Interviewer: The target is ribosomal protein uL22, from the large subunit of Acholeplasma laidlawii: MEAKAIGKTIRIAPRKVRLVVDLIRGKNVKEAQAILMFTPRGASPVIAKVLDSAIANATHNLNLNPENLFVKEVWANESITMKRMLPRAKGSGHLIRKRTSHITVVVAERE

The starting binder is a nanobody: QVQLVESGGGLVQPGRSLRLSCAASGYGSIIGYRAWYRQAPGKQRELVASIYSDGRIKYADSVKGRFTISRDNGKNTVYLQMNSLKPEDTAVYYCNVGIAIYWGQGTQVTVSS

How does it sit?

Designer: Every structure and outcome here is a computed prediction, with no assay behind it. Numbering runs sequentially along each chain, without an antibody scheme. The nanobody lies across a largely helical surface. Its CDR1 loop gathers around target M37, CDR2 follows the target helix from D52 to H60, and CDR3 reaches target V29, Q33 and P66.

Interviewer: What happens with Y to I at binder position 52 and S to K at position 53?

Designer: Y52 rests against target D52, I55, A56 and H60 and hydrogen-bonds to T59, while binder S53 hydrogen-bonds to target D52. Computed binding goes down sharply, and no reliable pose emerges. Either substitution could be responsible.

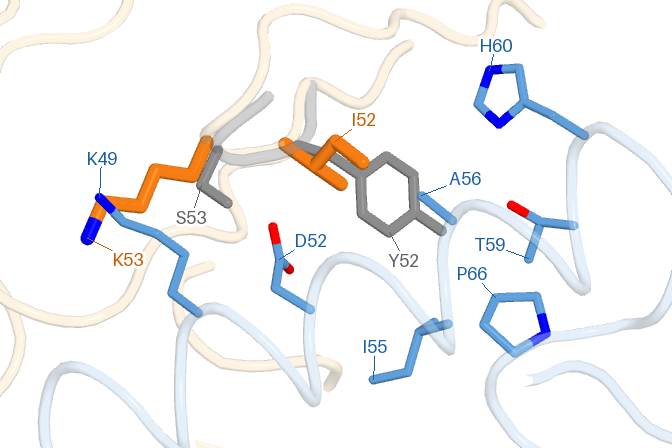
Y to I at position 52 and S to K at position 53, overlaid on the template pose, with old side chains gray, new ones orange and target residues, including D52 and A56, blue. Each close-up shows one of several predicted models, with close polar atoms joined by dashes; only those that persist from model to model count as bonds in the text.

Interviewer: And R to S at position 56?

Designer: R56 lies along target A56, N57 and H60, hydrogen-bonding to N57 and the target's S53 backbone. Predicted affinity decreases greatly. The variant's placement is uncertain, but serine is probably too short to span those contacts.

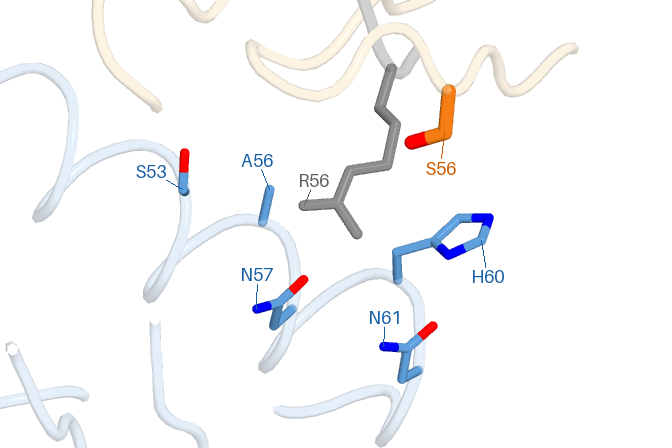
R to S at position 56, beside target A56, N57 and H60.

Interviewer: What about Y to R at position 52?

Designer: This replaces the ring lying over target I55 and A56, and is predicted to be very damaging. No dependable pose results. Despite the nearby acidic target D52, a flexible cation apparently cannot stand in for the ring.

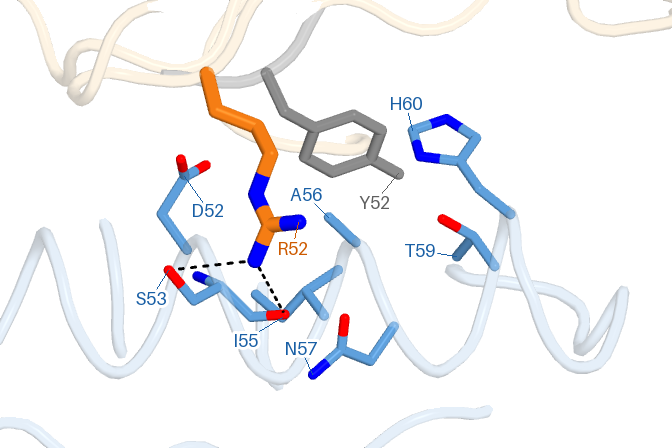
Y to R at position 52, near target D52, I55 and A56.

Interviewer: I to L at position 30, with I to N at position 101?

Designer: I30 touches target L36, M37, S44 and P45, and I101 touches target K30, Q33, A34 and M37. Computed binding goes down steeply, leaving the pose unresolved. Altered branching, added polarity or both may spoil the packing around M37.

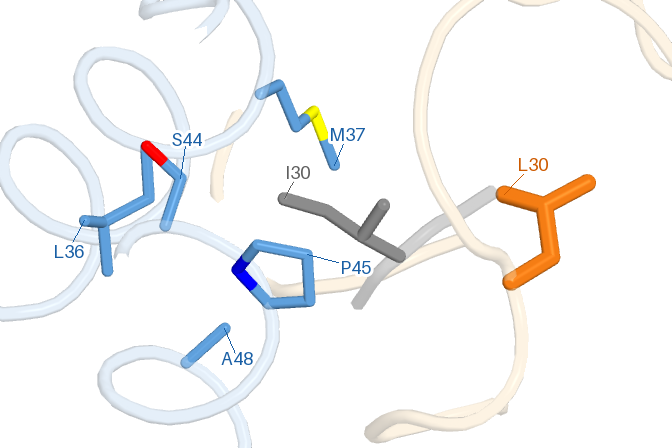
I to L at position 30, overlaid on the template pose near target L36, M37 and P45.

Interviewer: How about D to L at position 54 and K to Y at position 58?

Designer: D54 grazes target D52, S53 and A56, while K58 hydrogen-bonds to the target's T59 backbone. Predicted affinity decreases. L54 and Y58 only brush target S53 and H60, respectively. Losing the lysine's bond may contribute, although binder R56 gains one to the target's A56 backbone.

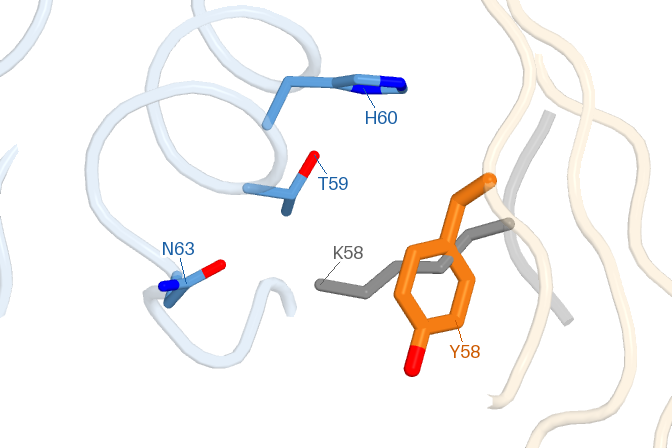
K to Y at position 58, beside target T59, H60 and N63.

Interviewer: What does A to Q at position 100 do?

Designer: A100 bonds through its backbone to target K30. The substitution is predicted to be tolerated, with no real change, so the template stays. Q100 meets target E67 and hydrogen-bonds to it, but that new contact brings no evident benefit.

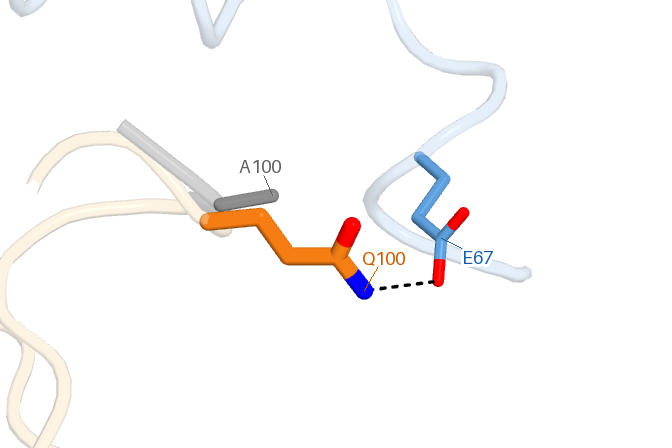
A to Q at position 100, near target E67.

Interviewer: And Y to D at position 27 with Y to L at position 52?

Designer: Y27 covers target M37, F38 and P40 and bonds to the T39 backbone, while Y52 lies over target I55 and A56. Computed binding goes down heavily, with no trustworthy pose. Removing both rings plausibly weakens two separate patches.

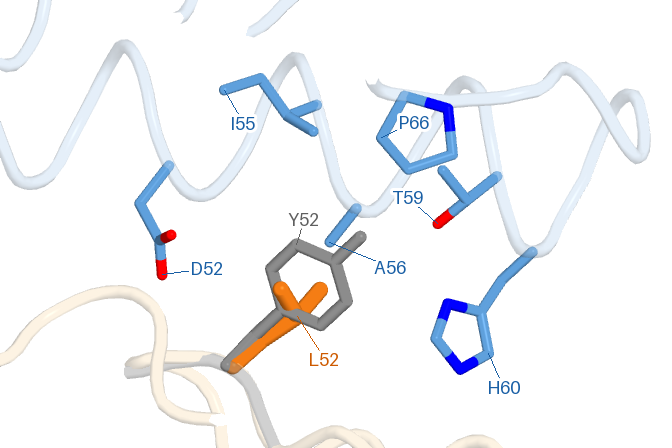
Y to L at position 52, overlaid on the template pose near target I55, A56 and H60.

Interviewer: What about I to T at position 57 and A to G at position 100?

Designer: The old residues make backbone hydrogen bonds to target H60 and K30, respectively. Predicted affinity increases, and this variant becomes the template. Both bonds persist, binder I99 gains packing against target Q33, and the binder's Y33 backbone bonds to target D52. That bond also appears with Q100, without benefit, so the contacts don't clearly explain the gain.

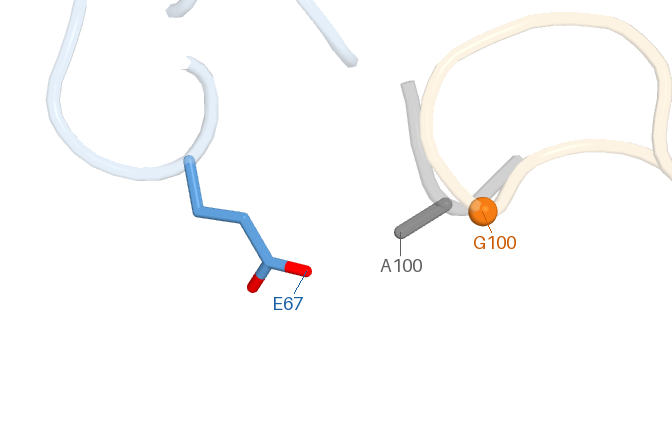
A to G at position 100, near target E67.

Interviewer: I to V at position 99, plus I to Q at position 101?

Designer: I99 presses against target Q33 and I55, and I101 against target K30, Q33, A34 and M37. The pair is predicted to be severely damaging. There is no convincing pose, but shrinking one side chain and making the other polar likely erodes CDR3's hydrophobic contact.

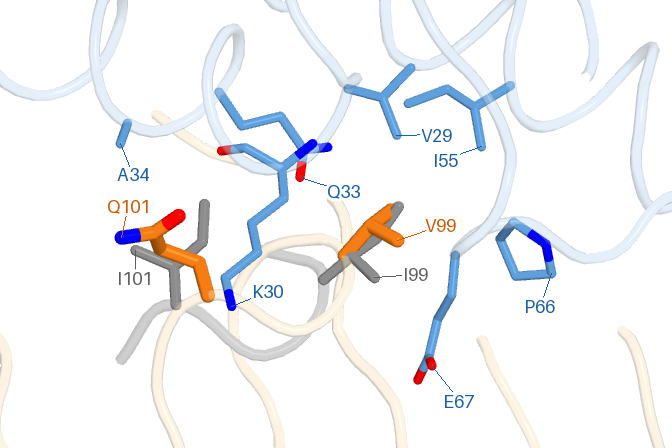
I to V at position 99 and I to Q at position 101, near target Q33, A34 and I55.

Interviewer: How do G to A at position 32 and S to D at position 53 fare?

Designer: G32 skims target D52, which binder S53 holds through backbone and side-chain hydrogen bonds. Predicted affinity decreases sharply, and the pose is uncertain. The new aspartate may repel D52, though crowding by alanine is also possible.

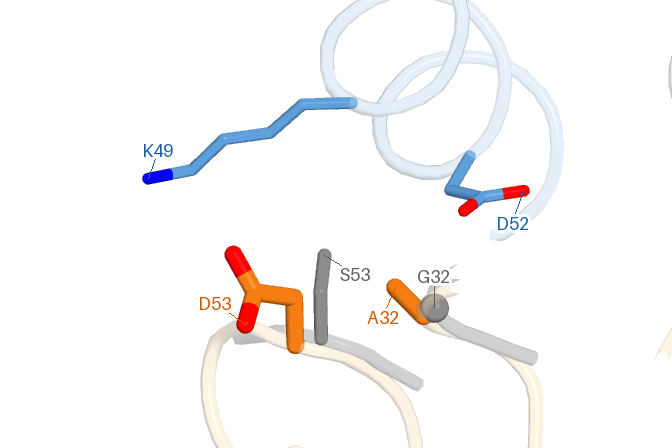
G to A at position 32 and S to D at position 53, near target K49 and D52.

Interviewer: And Y to F at position 52 with I to L at position 101?

Designer: Y52 supplies ring packing and a bond to target T59, while I101 spans target K30, Q33, A34 and M37. Computed binding goes up, and both substitutions enter the template. F52 keeps the packing without the bond, and L101 keeps every partner except M37. The hydroxyl looks dispensable, but neither change can be credited alone.

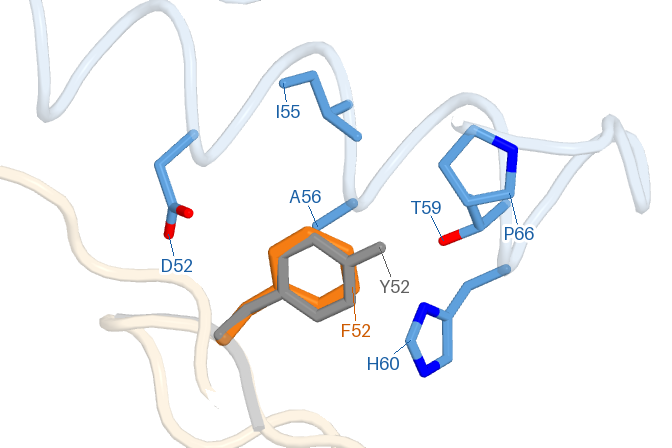
Y to F at position 52, beside target I55, A56 and T59.

Interviewer: What about G to P at position 100?

Designer: G100 now makes only glancing contact with target K30. Proline is predicted to be highly damaging, and yields no reliable pose. Since alanine, glutamine and glycine all fit, its constrained backbone probably distorts the loop.

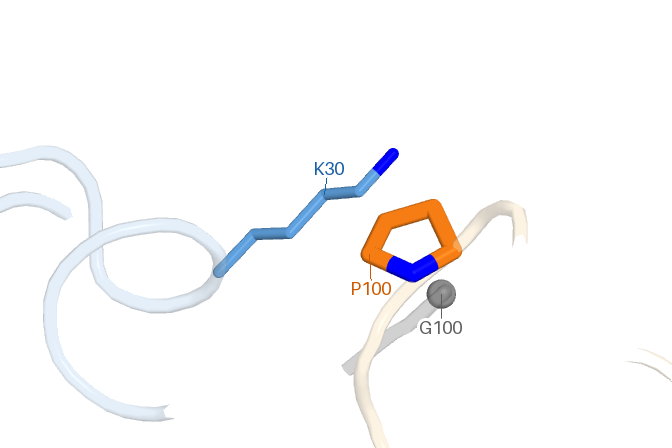
G to P at position 100, overlaid on the template pose near target K30.

Interviewer: G to S at position 98?

Designer: G98 just reaches target Q33. Computed binding goes down. S98 grazes target K30, Q33 and M37, while binder I30 loses target L36 and A48, and binder I31 loses Q33. The added side chain may nudge CDR1 out of place.

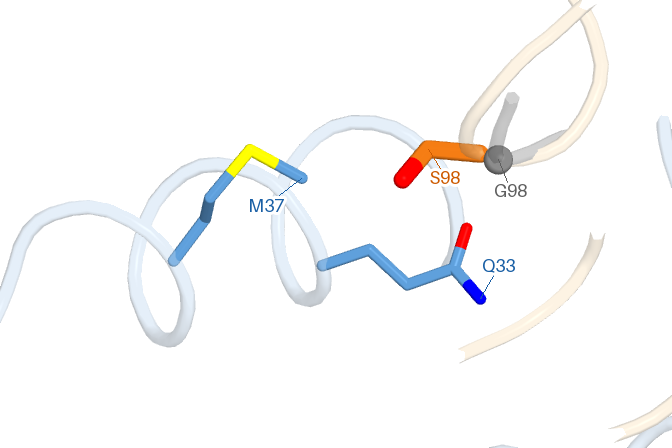
G to S at position 98, near target Q33 and M37.

Interviewer: What does F to L at position 52 do?

Designer: F52 sits against target D52, I55, A56 and H60. Predicted affinity decreases greatly. Leucine retains only A56, suggesting that hydrophobicity is insufficient without the ring's breadth.

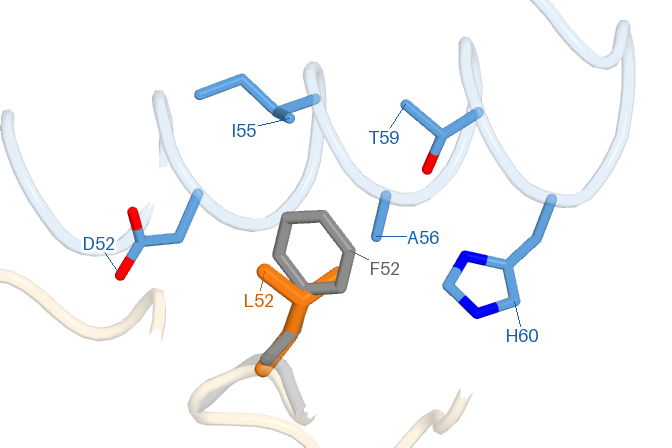
F to L at position 52, beside target D52, I55, A56 and H60.

Interviewer: And Y to L at position 27 with I to L at position 99?

Designer: Y27 touches target M37 and F38, and I99 touches target V29, I55, P66 and E67. Together the substitutions are predicted to be damaging. L27 loses F38, L99 loses E67, and binder I30 slips off target L36 and A48. The cost may be spread across both loops.

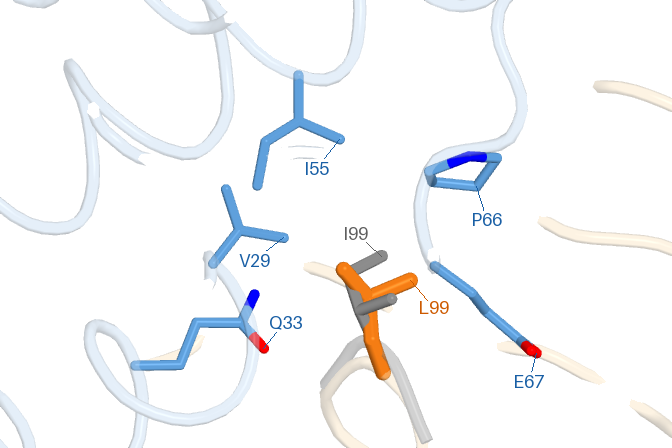
I to L at position 99, among target V29, I55, P66 and E67.

Interviewer: How about G to T at position 28?

Designer: G28 scarcely meets target M37. Predicted affinity increases, making this variant the template. T28 packs against M37, and binder I99 regains packing with target Q33. Threonine probably fills space beside the methionine that glycine leaves empty.

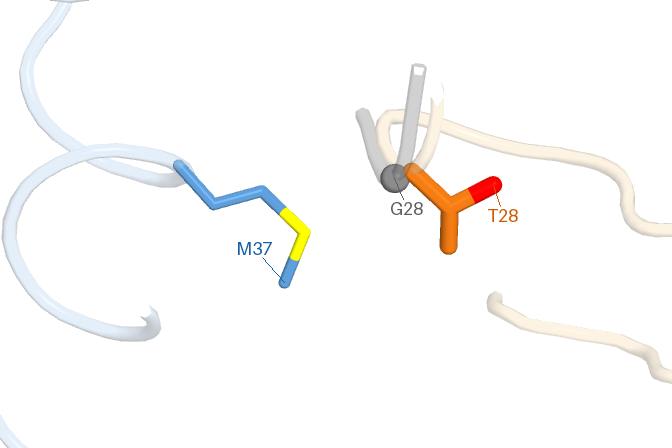
G to T at position 28, beside target M37.

Interviewer: G to Y at position 32, with L to I at position 101?

Designer: G32 brushes target D52, and L101 rests on target Q33 and A34. Computed binding goes down. Y32 reaches target Q33, M37 and A48 and bonds to the M37 backbone, while I101 adds target K30. However, binder I30 loses target L36, M37 and P45, so the bulky tyrosine may be displacing a useful neighbor.

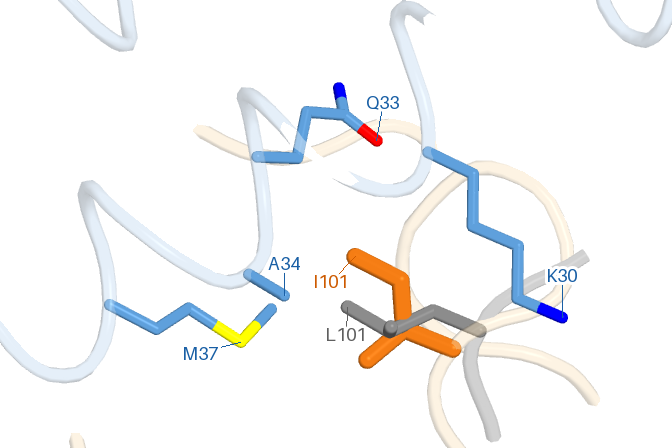
L to I at position 101, near target K30, Q33 and A34.

Interviewer: What happens with F to Q at position 52?

Designer: In this template, F52 covers target D52, I55, A56 and T59. The substitution is predicted to be very damaging. Glutamine keeps only A56, presumably because a flexible polar chain cannot reproduce a flat aromatic face.

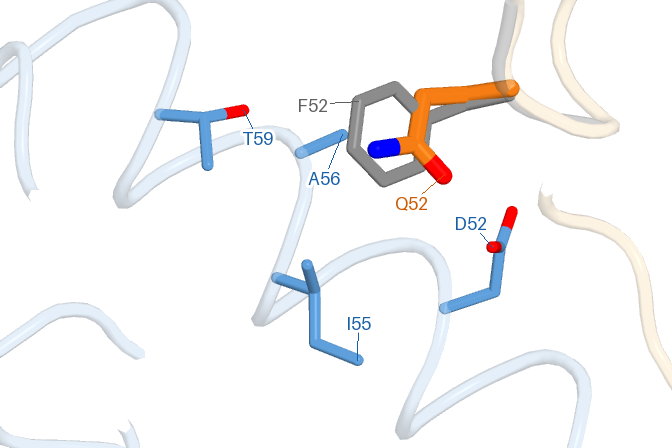
F to Q at position 52, beside target D52, I55, A56 and T59.

Interviewer: And Y to P at position 27?

Designer: Y27 leans on target M37 and F38. Computed binding is essentially unchanged, and the template keeps tyrosine. Proline touches both residues too, suggesting that this patch doesn't require an aromatic ring.

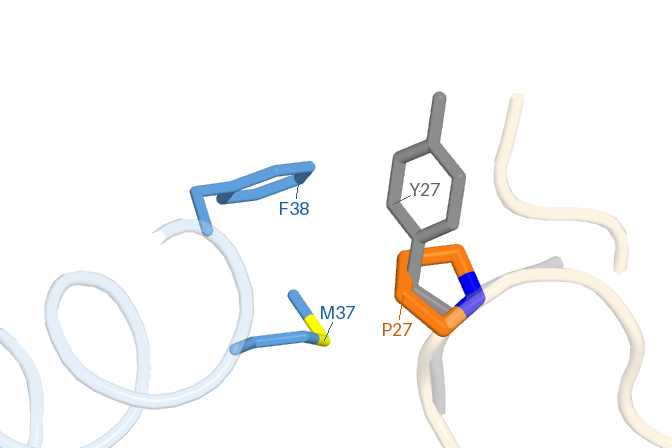
Y to P at position 27, beside target M37 and F38.

Interviewer: Which design comes out best overall?

Designer: The template carrying T28, F52, T57, G100 and L101, which has a confidently modelled interface and far better predicted binding than the start: QVQLVESGGGLVQPGRSLRLSCAASGYTSIIGYRAWYRQAPGKQRELVASIFSDGRTKYADSVKGRFTISRDNGKNTVYLQMNSLKPEDTAVYYCNVGIGLYWGQGTQVTVSS

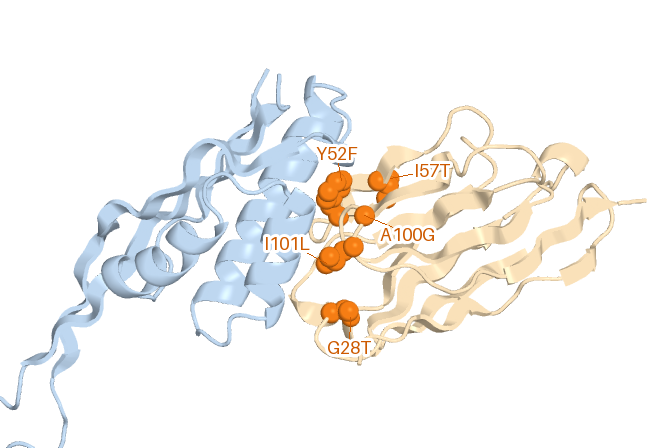
The final complex, with the target pale blue, the binder pale orange and side chains that differ from the start as orange spheres.

Interviewer: So what does this target want from a binder?

Designer: In CDR2, the predictions favor an aromatic ring at position 52 over target I55 and A56, a small hydrogen-bonding residue at 53 facing target D52, and arginine at 56 reaching target N57 and H60. In CDR1, they favor surrounding target M37 with threonine at 28, isoleucines at 30 and 31, and tyrosine or proline at 27. In CDR3, they favor isoleucine at 99 against target V29 and I55, and leucine or isoleucine at 101 against target Q33 and A34. The preferences at 30, 53, 99 and 101 rest on paired substitutions, and that at 31 on contacts alone.

They disfavor nonaromatic residues at binder position 52, shortening 56 to serine, proline at 100 and serine in place of G98. More tentatively, they argue against charge at 53, polar residues at 101 and enlarging G32. Added contacts appear most useful when the packing of binder I30 stays intact.